# Side-chain changes in a minibinder against an Enterococcus PTS EIIA domain

Target sequence: MFNLFKKKRNEVASPMTGQVILITEVEDAVFSSKAMGDGFAVKPSERNVYSPIKGKVTSIFPTKYAIGLVDEKGLDVLVHIGIDTVELAGNGFEITVQEGANVDFDTQVATVDLAYLKSKNKPTTTMVIWTNGAKATLAIKPGQYTAKTIIGEVK

Starting binder sequence: MDYEEALPYFFILKVTARDTLKSLGKIDDESIKPINSDILELKLKSGEKVRLEIVEDENGNVKLFMETPYRVVEFEPNSEVGEKAMKVLIEDFR

The two are predicted to dock like this:
Amino acid sequence: MFNLFKKKRNEVASPMTGQVILITEVEDAVFSSKAMGDGFAVKPSERNVYSPIKGKVTSIFPTKYAIGLVDEKGLDVLVHIGIDTVELAGNGFEITVQEGANVDFDTQVATVDLAYLKSKNKPTTTMVIWTNGAKATLAIKPGQYTAKTIIGEVK
Amino acid sequence: MDYEEALPYFFILKVTARDTLKSLGKIDDESIKPINSDILELKLKSGEKVRLEIVEDENGNVKLFMETPYRVVEFEPNSEVGEKAMKVLIEDFR
């Protein structure tokens, strides 16, 4: 097969097994208004969190509920696990990567105790947010996915 | 660190501050006013404000700032910014 000019796509995968929804459907008005950036979310059915992009880990939040990434085009991405989860003080989260680590769609970045979050009345909805504002145009296909499945791209 | 390298840490500061103020019951849906890419203002239910800013000085050094009604706090753009910001907000708004 001859493919000299195949355009490189900036692909995005679901970080978790579950229902992928648009960021506008998230049950937090600040995130759903895109005030923190455009993105998508997953309502997860399984605990493992994978990188939604190819790139590097730039930061790990001190209470482990979020992870900062940078993709190969230099776009900053945040994986925010659950809603109102900052107050759990790190309980229910395990980070499985380090700052500076290279990541791809097969790289697990965290594990989430979904039952624990539910026991604390925290939504498990996990958001993937492009923090560069207008620099990113997302084309994401909502639906039910297994983790690591390509669900769209950033243009 | 230059400005582009610091931006992820400024975003950590913004998300952490908003999440922390919400968990303390201090913020509502009208709370966020992005003034520009370098400045975010969080309006509290009290009418008070928390202002977040990234600044590059004349020497090319980048700093992050959080102004509460009680103080202005400077942060280095590193992975500790979230923990330090959360501690400041809990102390100021406990």

The target was a PTS EIIA type-1 domain-containing protein from Enterococcus. Its site combined a hydrophobic surface (Val30, Met36, Phe61 and Leu78) with the polar rings of Tyr65 and His80 and several acidic residues, including Asp28, Asp76, Asp84 and Glu87. The 94-residue binder met it mainly through helix 1, supported by a loop, strand 1 and helix 2.

All structures and outcomes reported here were computed predictions, and none was verified by measurement. Each variant was made from, and compared with, the best binder so far, termed the parent.

## 1. Asp19→Trp

Introducing Asp19→Trp was predicted to lower binding sharply. In the parent, this helix 1 aspartate formed hydrogen bonds with target Tyr65 and His80 and rested against target Val86. With tryptophan, the binder could not be placed reliably, probably because the bulky ring could not reproduce the carboxylate's bonds. The parent was kept.

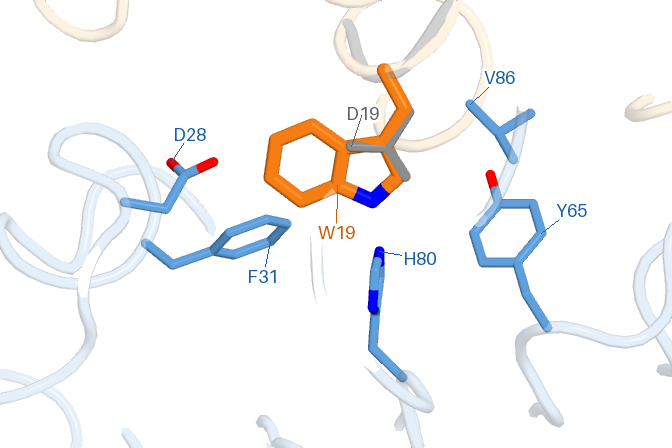
Asp19→Trp overlaid on the parent's pose, with the old side chain in gray, the new one in orange and target residues, including Tyr65, His80 and Val86, in blue. Dashes in these pictures mark polar contacts in a single prediction; the description keeps to bonds found in a majority of the models.

## 2. Glu4→Asn

Glu4→Asn left predicted binding essentially unchanged. The glutamate, in helix 1, only grazed target Lys135, and asparagine found no lasting partner. There was apparently little to lose at this peripheral position, and the change was not adopted.

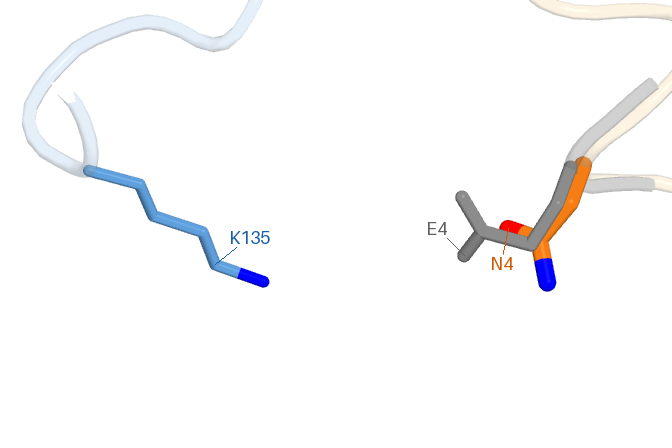
Glu4→Asn, shown with target Lys135.

## 3. Asp19→Leu

Incorporating Asp19→Leu greatly reduced the expected affinity, and the parent stood. No dependable binding arrangement emerged. Leucine resembles aspartate in its branched shape but cannot hydrogen-bond to target Tyr65 and His80, suggesting that lost polarity mattered even without tryptophan's bulk.

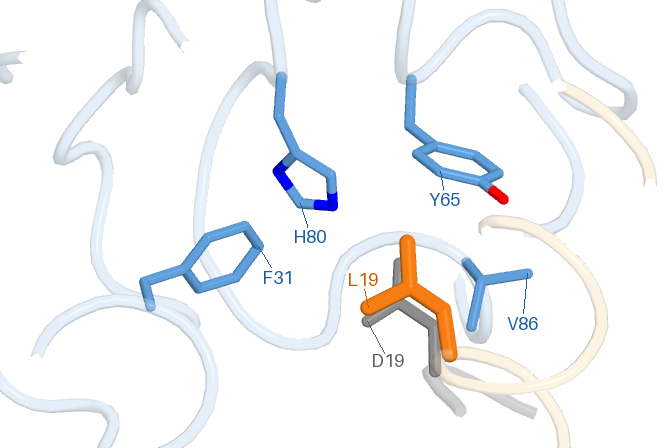
Asp19→Leu, shown with target Phe31, Tyr65, His80 and Val86.

## 4. Asp19→Met

Introducing Asp19→Met lowered modelled binding severely. The binder's position on the target was again uncertain. Even a flexible hydrophobic chain seemed unable to replace the bonds to target Tyr65 and His80, and the aspartate was retained.

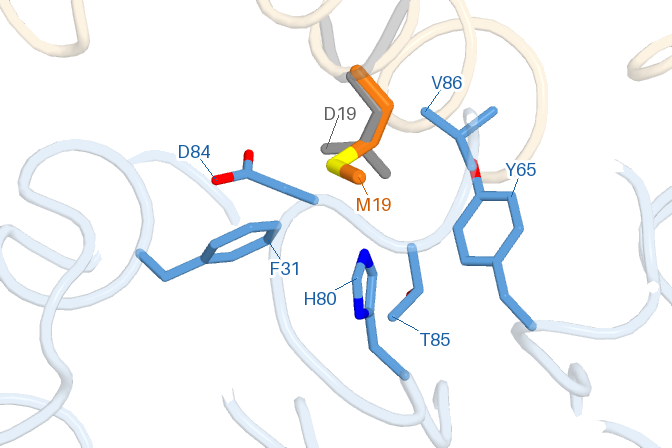
Asp19→Met overlaid on the parent's pose, with target Tyr65, His80, Asp84 and Val86.

## 5. Glu4→Arg and Pro8→Ser

Together, Glu4→Arg and Pro8→Ser left predicted binding about the same. Binder Arg4 formed a salt bridge with target Asp76 and a hydrogen bond to the backbone of target Gly74. Binder Ser8 hydrogen-bonded to the same aspartate, against which proline had packed. These polar bonds may have done little more than replace bonds to water, and neither change was carried forward.

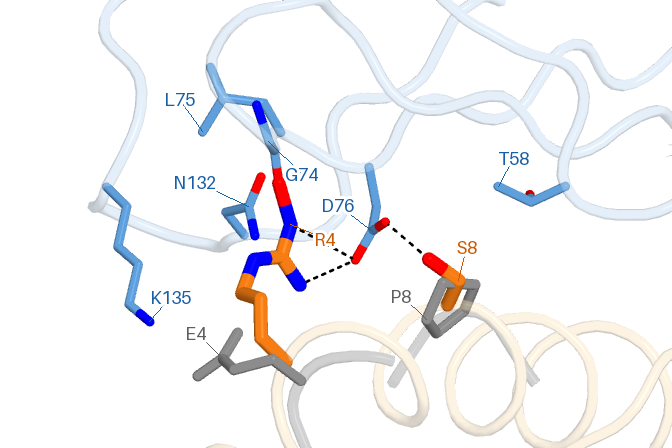
Glu4→Arg and Pro8→Ser, shown with target Gly74, Asp76 and Lys135.

## 6. Arg18→Ile

Incorporating Arg18→Ile boosted predicted affinity, and the variant became the parent. The helix 1 arginine had formed a salt bridge with target Asp28 and lain against target Val30 and Met36. Isoleucine kept only the methionine contact.

Elsewhere, binder Asp19 gained packing against target His80, and binder Lys22 shifted its packing from target Asp84 to Asp28 and Val30. Binder Pro8 and Phe11 lost contact with target Asp76 and Met36, respectively. A compact hydrophobic residue plausibly suited the methionine surface and let its neighbours settle, outweighing the lost salt bridge.

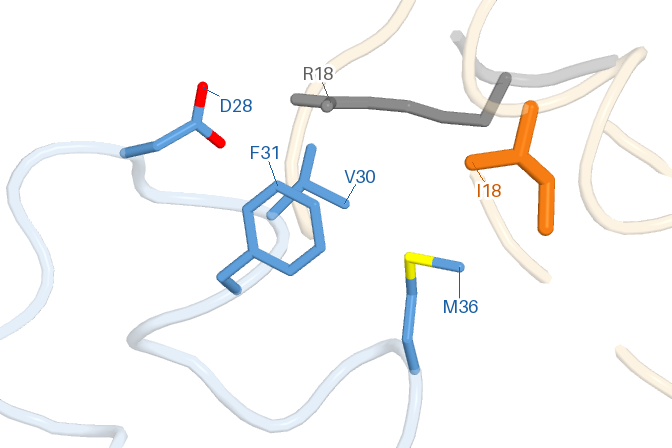
Arg18→Ile, shown with target Asp28, Val30, Phe31 and Met36.

## 7. Ile12→Met and Asp29→Ser

Introducing Ile12→Met with Asp29→Ser left computed binding at about the parent's level. In helix 1, methionine stayed against target Phe61 and exchanged target Ser59 for Pro62. In the loop, serine only brushed the target, where aspartate had packed against target Ala29 and Ser33. The pair was tolerated but not adopted.

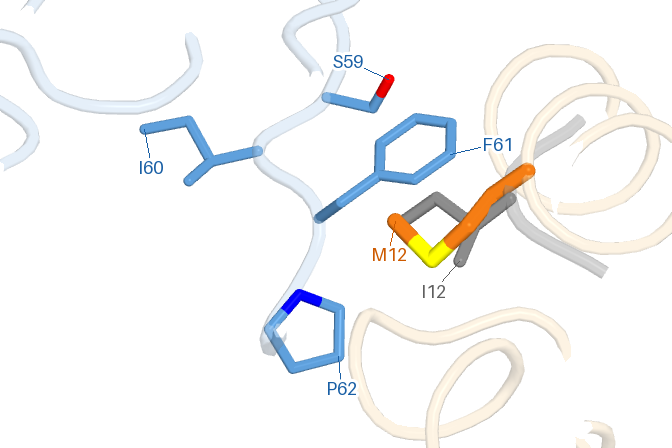
Ile12→Met, shown with target Ser59, Phe61 and Pro62.

## 8. Ile12→Met

Ile12→Met alone left predicted binding unchanged, so the parent remained. Methionine again touched target Phe61 and Pro62 in place of Ser59 and Phe61, apparently an even trade. This implied that the serine in variant 7 had also had little effect.

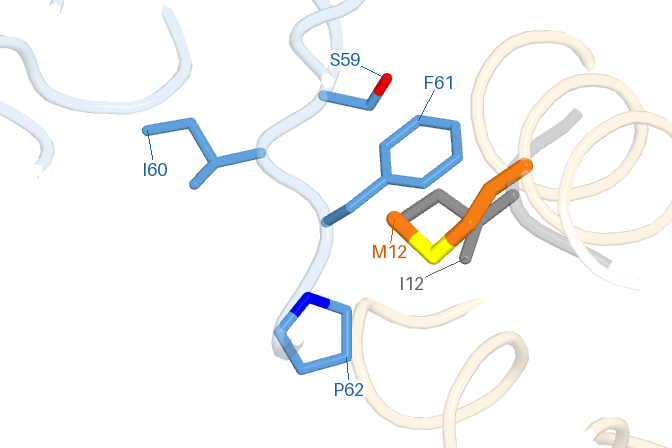
Ile12→Met beside the target stretch from Ser59 to Pro62.

## 9. Asp29→Leu

Incorporating Asp29→Leu reduced the expected affinity and was not pursued. Leucine kept the loop's contact with target Ala29 but lost target Ser33. Binder Ile32 gained target Val30, while binder Val15 lost target Met36. Since serine had been tolerated with only faint contacts, the cost probably came from accommodating a larger hydrophobic group.

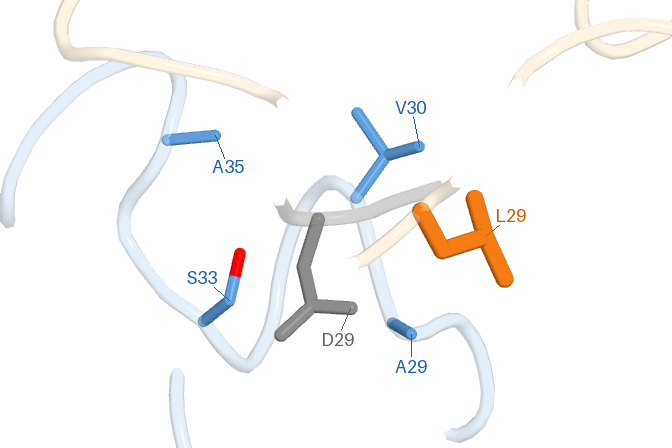
Asp29→Leu, shown with target Ala29, Val30, Ser33 and Ala35.

## 10. Ile32→Leu

Introducing Ile32→Leu was predicted to lower binding. In strand 1, leucine added target Val30 to the existing contact with target Ala35. Binder Ile35 also gained a backbone hydrogen bond with that alanine and packing against target Met36, while binder Asp29 lost target Ser33. These contacts, mostly gains, did not explain the decline, and isoleucine stayed.

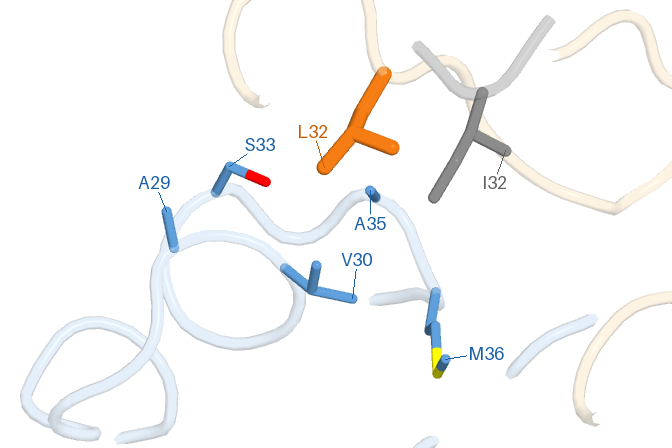
Ile32→Leu, shown with target Val30, Ala35 and Met36.

## 11. Pro8→Leu and Asp28→Ile

Pro8→Leu with Asp28→Ile greatly weakened modelled binding, and both were discarded. Binder Pro8 had made a backbone hydrogen bond to target Ser59, whereas leucine leaned on target Thr58. Binder position 28, in the loop, only skimmed target Val30 with either side chain.

Binder Ile18 gained target Val30, but packing was lost between binder Lys22 and target Asp28, and between binder Asp29 and target Ser33. The helix or loop may have shifted, although neither change was tested alone.

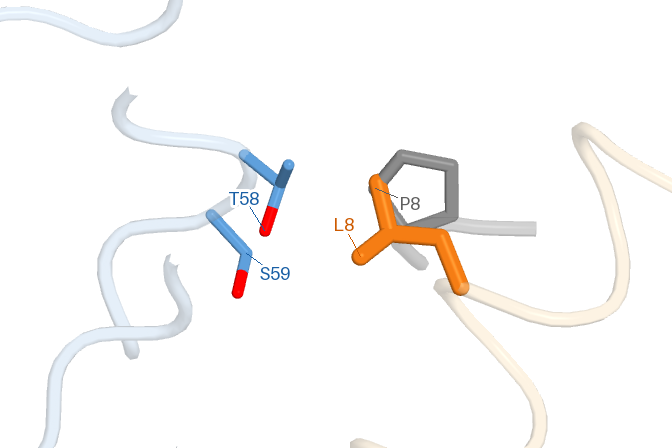
Pro8→Leu, shown with target Thr58 and Ser59.

## 12. Ser23→Val

Incorporating Ser23→Val boosted computed affinity, giving a new parent. The helix 1 serine had touched target Glu87, and valine reached target Asp84 as well. Although both partners are acidic, their carbon atoms offer a packing surface, which valine's methyl groups probably covered more fully.

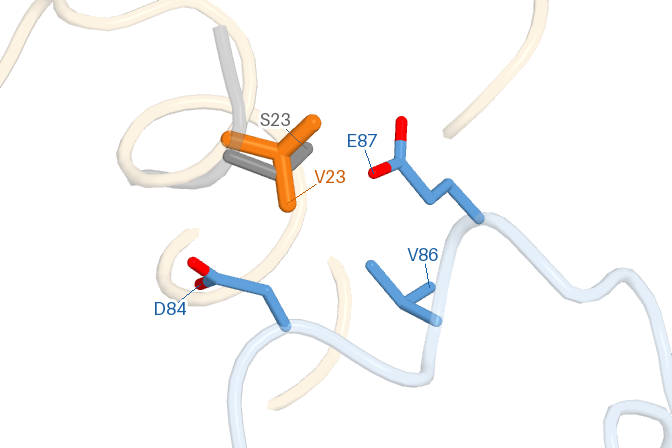
Ser23→Val, shown with target Asp84, Val86 and Glu87.

## 13. Ile12→Phe

Introducing Ile12→Phe lowered predicted binding. The ring preserved contact with target Ser59 and Phe61 and extended to target Ile67 and Gly68. Given that flexible methionine had been tolerated, a rigid aromatic group may have crowded this surface. The change was set aside.

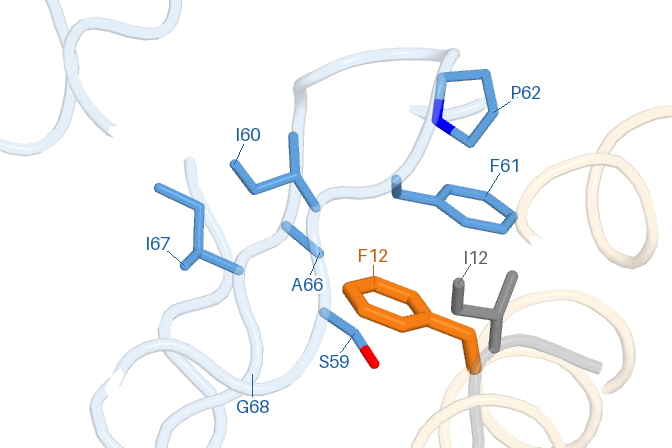
Ile12→Phe, shown with target Ser59, Phe61, Ile67 and Gly68.

## 14. Asp29→Gly

Asp29→Gly left modelled binding much as it was, and the parent was kept. Packing against target Ala29 and Ser33 gave way to glancing contacts. As with serine, the result suggested that the aspartate side chain contributed little.

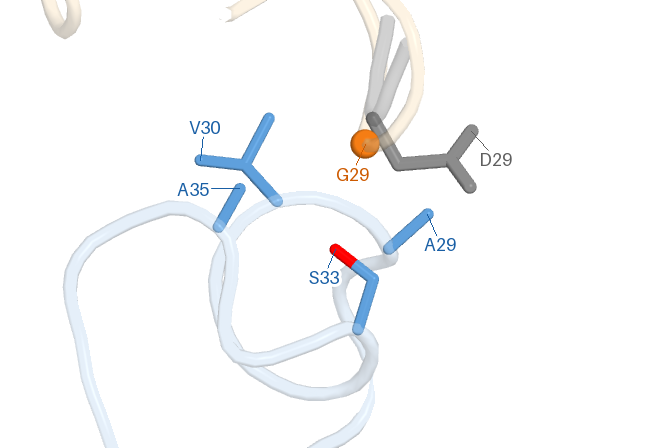
Asp29→Gly, shown with target Ala29, Val30, Ser33 and Ala35.

## 15. Phe11→Ile and Asp29→Ala

Incorporating Phe11→Ile and Asp29→Ala did not appreciably alter predicted affinity. In helix 1, phenylalanine had lain against target Phe61, Leu78 and Thr131; isoleucine kept the threonine and added target Asp76. Alanine scarcely reached the target. Binder Pro8 gained packing against target Thr58, and binder Tyr9 a hydrogen bond to target Glu99. Gains and losses may have cancelled, and the parent stood.

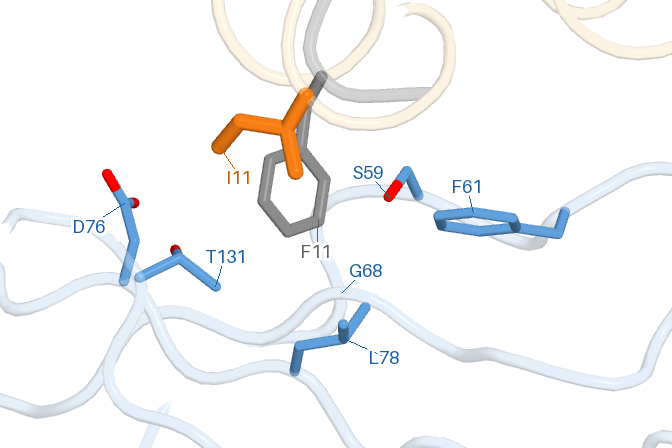
Phe11→Ile, shown with target Phe61, Asp76, Leu78 and Thr131.

## 16. Phe11→Ile and Ile12→Met

Introducing Phe11→Ile with Ile12→Met raised predicted binding, and both were carried forward. Binder Ile11 again met target Asp76 and Thr131, giving up Phe61 and Leu78, while binder Met12 covered target Phe61 and Pro62. The new contacts of binder Pro8 and Tyr9 in variant 15 recurred. Binder Ile32 also gained target Val30, and binder Val15 lost target Met36.

Methionine alone had been neutral on an earlier parent, and the isoleucine had been neutral when paired with Asp29→Ala. The benefit therefore seemed to belong to the combination, perhaps because removing the ring let the adjacent methionine fit better.

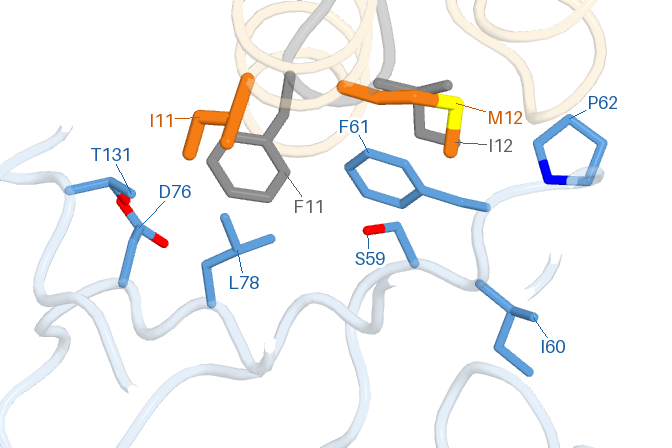
Phe11→Ile and Ile12→Met, shown with target Phe61, Pro62, Asp76 and Thr131.

## 17. Gly82→Ala

Gly82→Ala left the expected binding about the same. In helix 2, the added methyl group turned a faint contact with target Pro62 into packing. Binder Val15 and Met86 also gained target Met36 and Val86, respectively. These additions were apparently too minor to matter, and the change was not adopted.

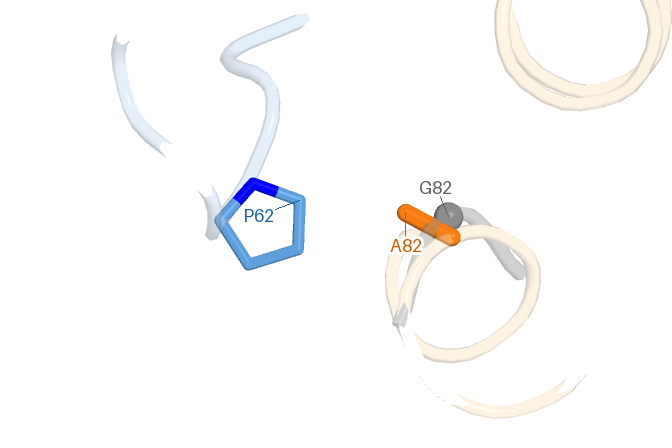
Gly82→Ala, shown with target Pro62.

## The final design and the target's preferences

Variant 16 was the best overall, carrying Phe11→Ile, Ile12→Met, Arg18→Ile and Ser23→Val. It was predicted to bind far better than the starting design, with a confidently modelled interface.

Final binder sequence: MDYEEALPYFIMLKVTAIDTLKVLGKIDDESIKPINSDILELKLKSGEKVRLEIVEDENGNVKLFMETPYRVVEFEPNSEVGEKAMKVLIEDFR

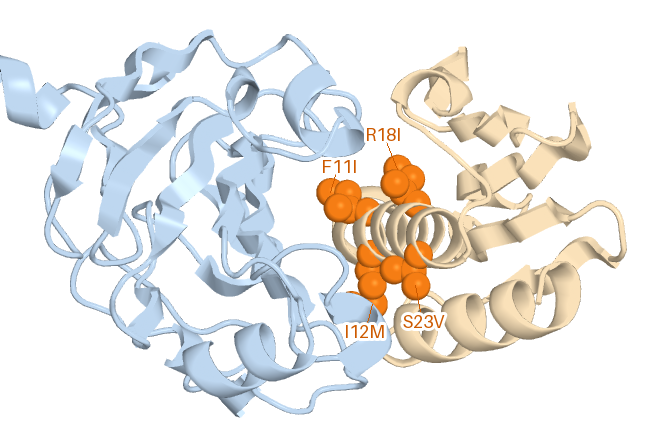
The final complex, with the target in pale blue, the binder in pale orange and side chains that differ from the start as orange spheres.

The predictions favored an interface carried by helix 1 and anchored by binder Asp19, hydrogen-bonded to target Tyr65 and His80. Around this anchor they favored moderately sized hydrophobic side chains: binder Ile18 against target Met36, binder Val23 against target Asp84 and Glu87, and the binder's Ile11 and Met12 as a pair spanning target Asp76, Thr131, Phe61 and Pro62. Binder Val15, against target Phe61 and Leu78, and binder Lys22, salt-bridged to target Asp28 and Asp84, also lined the interface but were never varied. Beyond the helix, isoleucine was preferred to leucine at binder position 32, while position 29 accepted aspartate or a small residue.

The predictions most strongly disfavored hydrophobic replacements for binder Asp19 and the pairing of Pro8→Leu with Asp28→Ile, followed by phenylalanine at binder position 12 and leucine at 29 or 32. Extra contacts from binder Arg4 with Ser8, or from binder Ala82, brought no predicted benefit, so the fit of each side chain appeared to matter more than how much of the target it touched.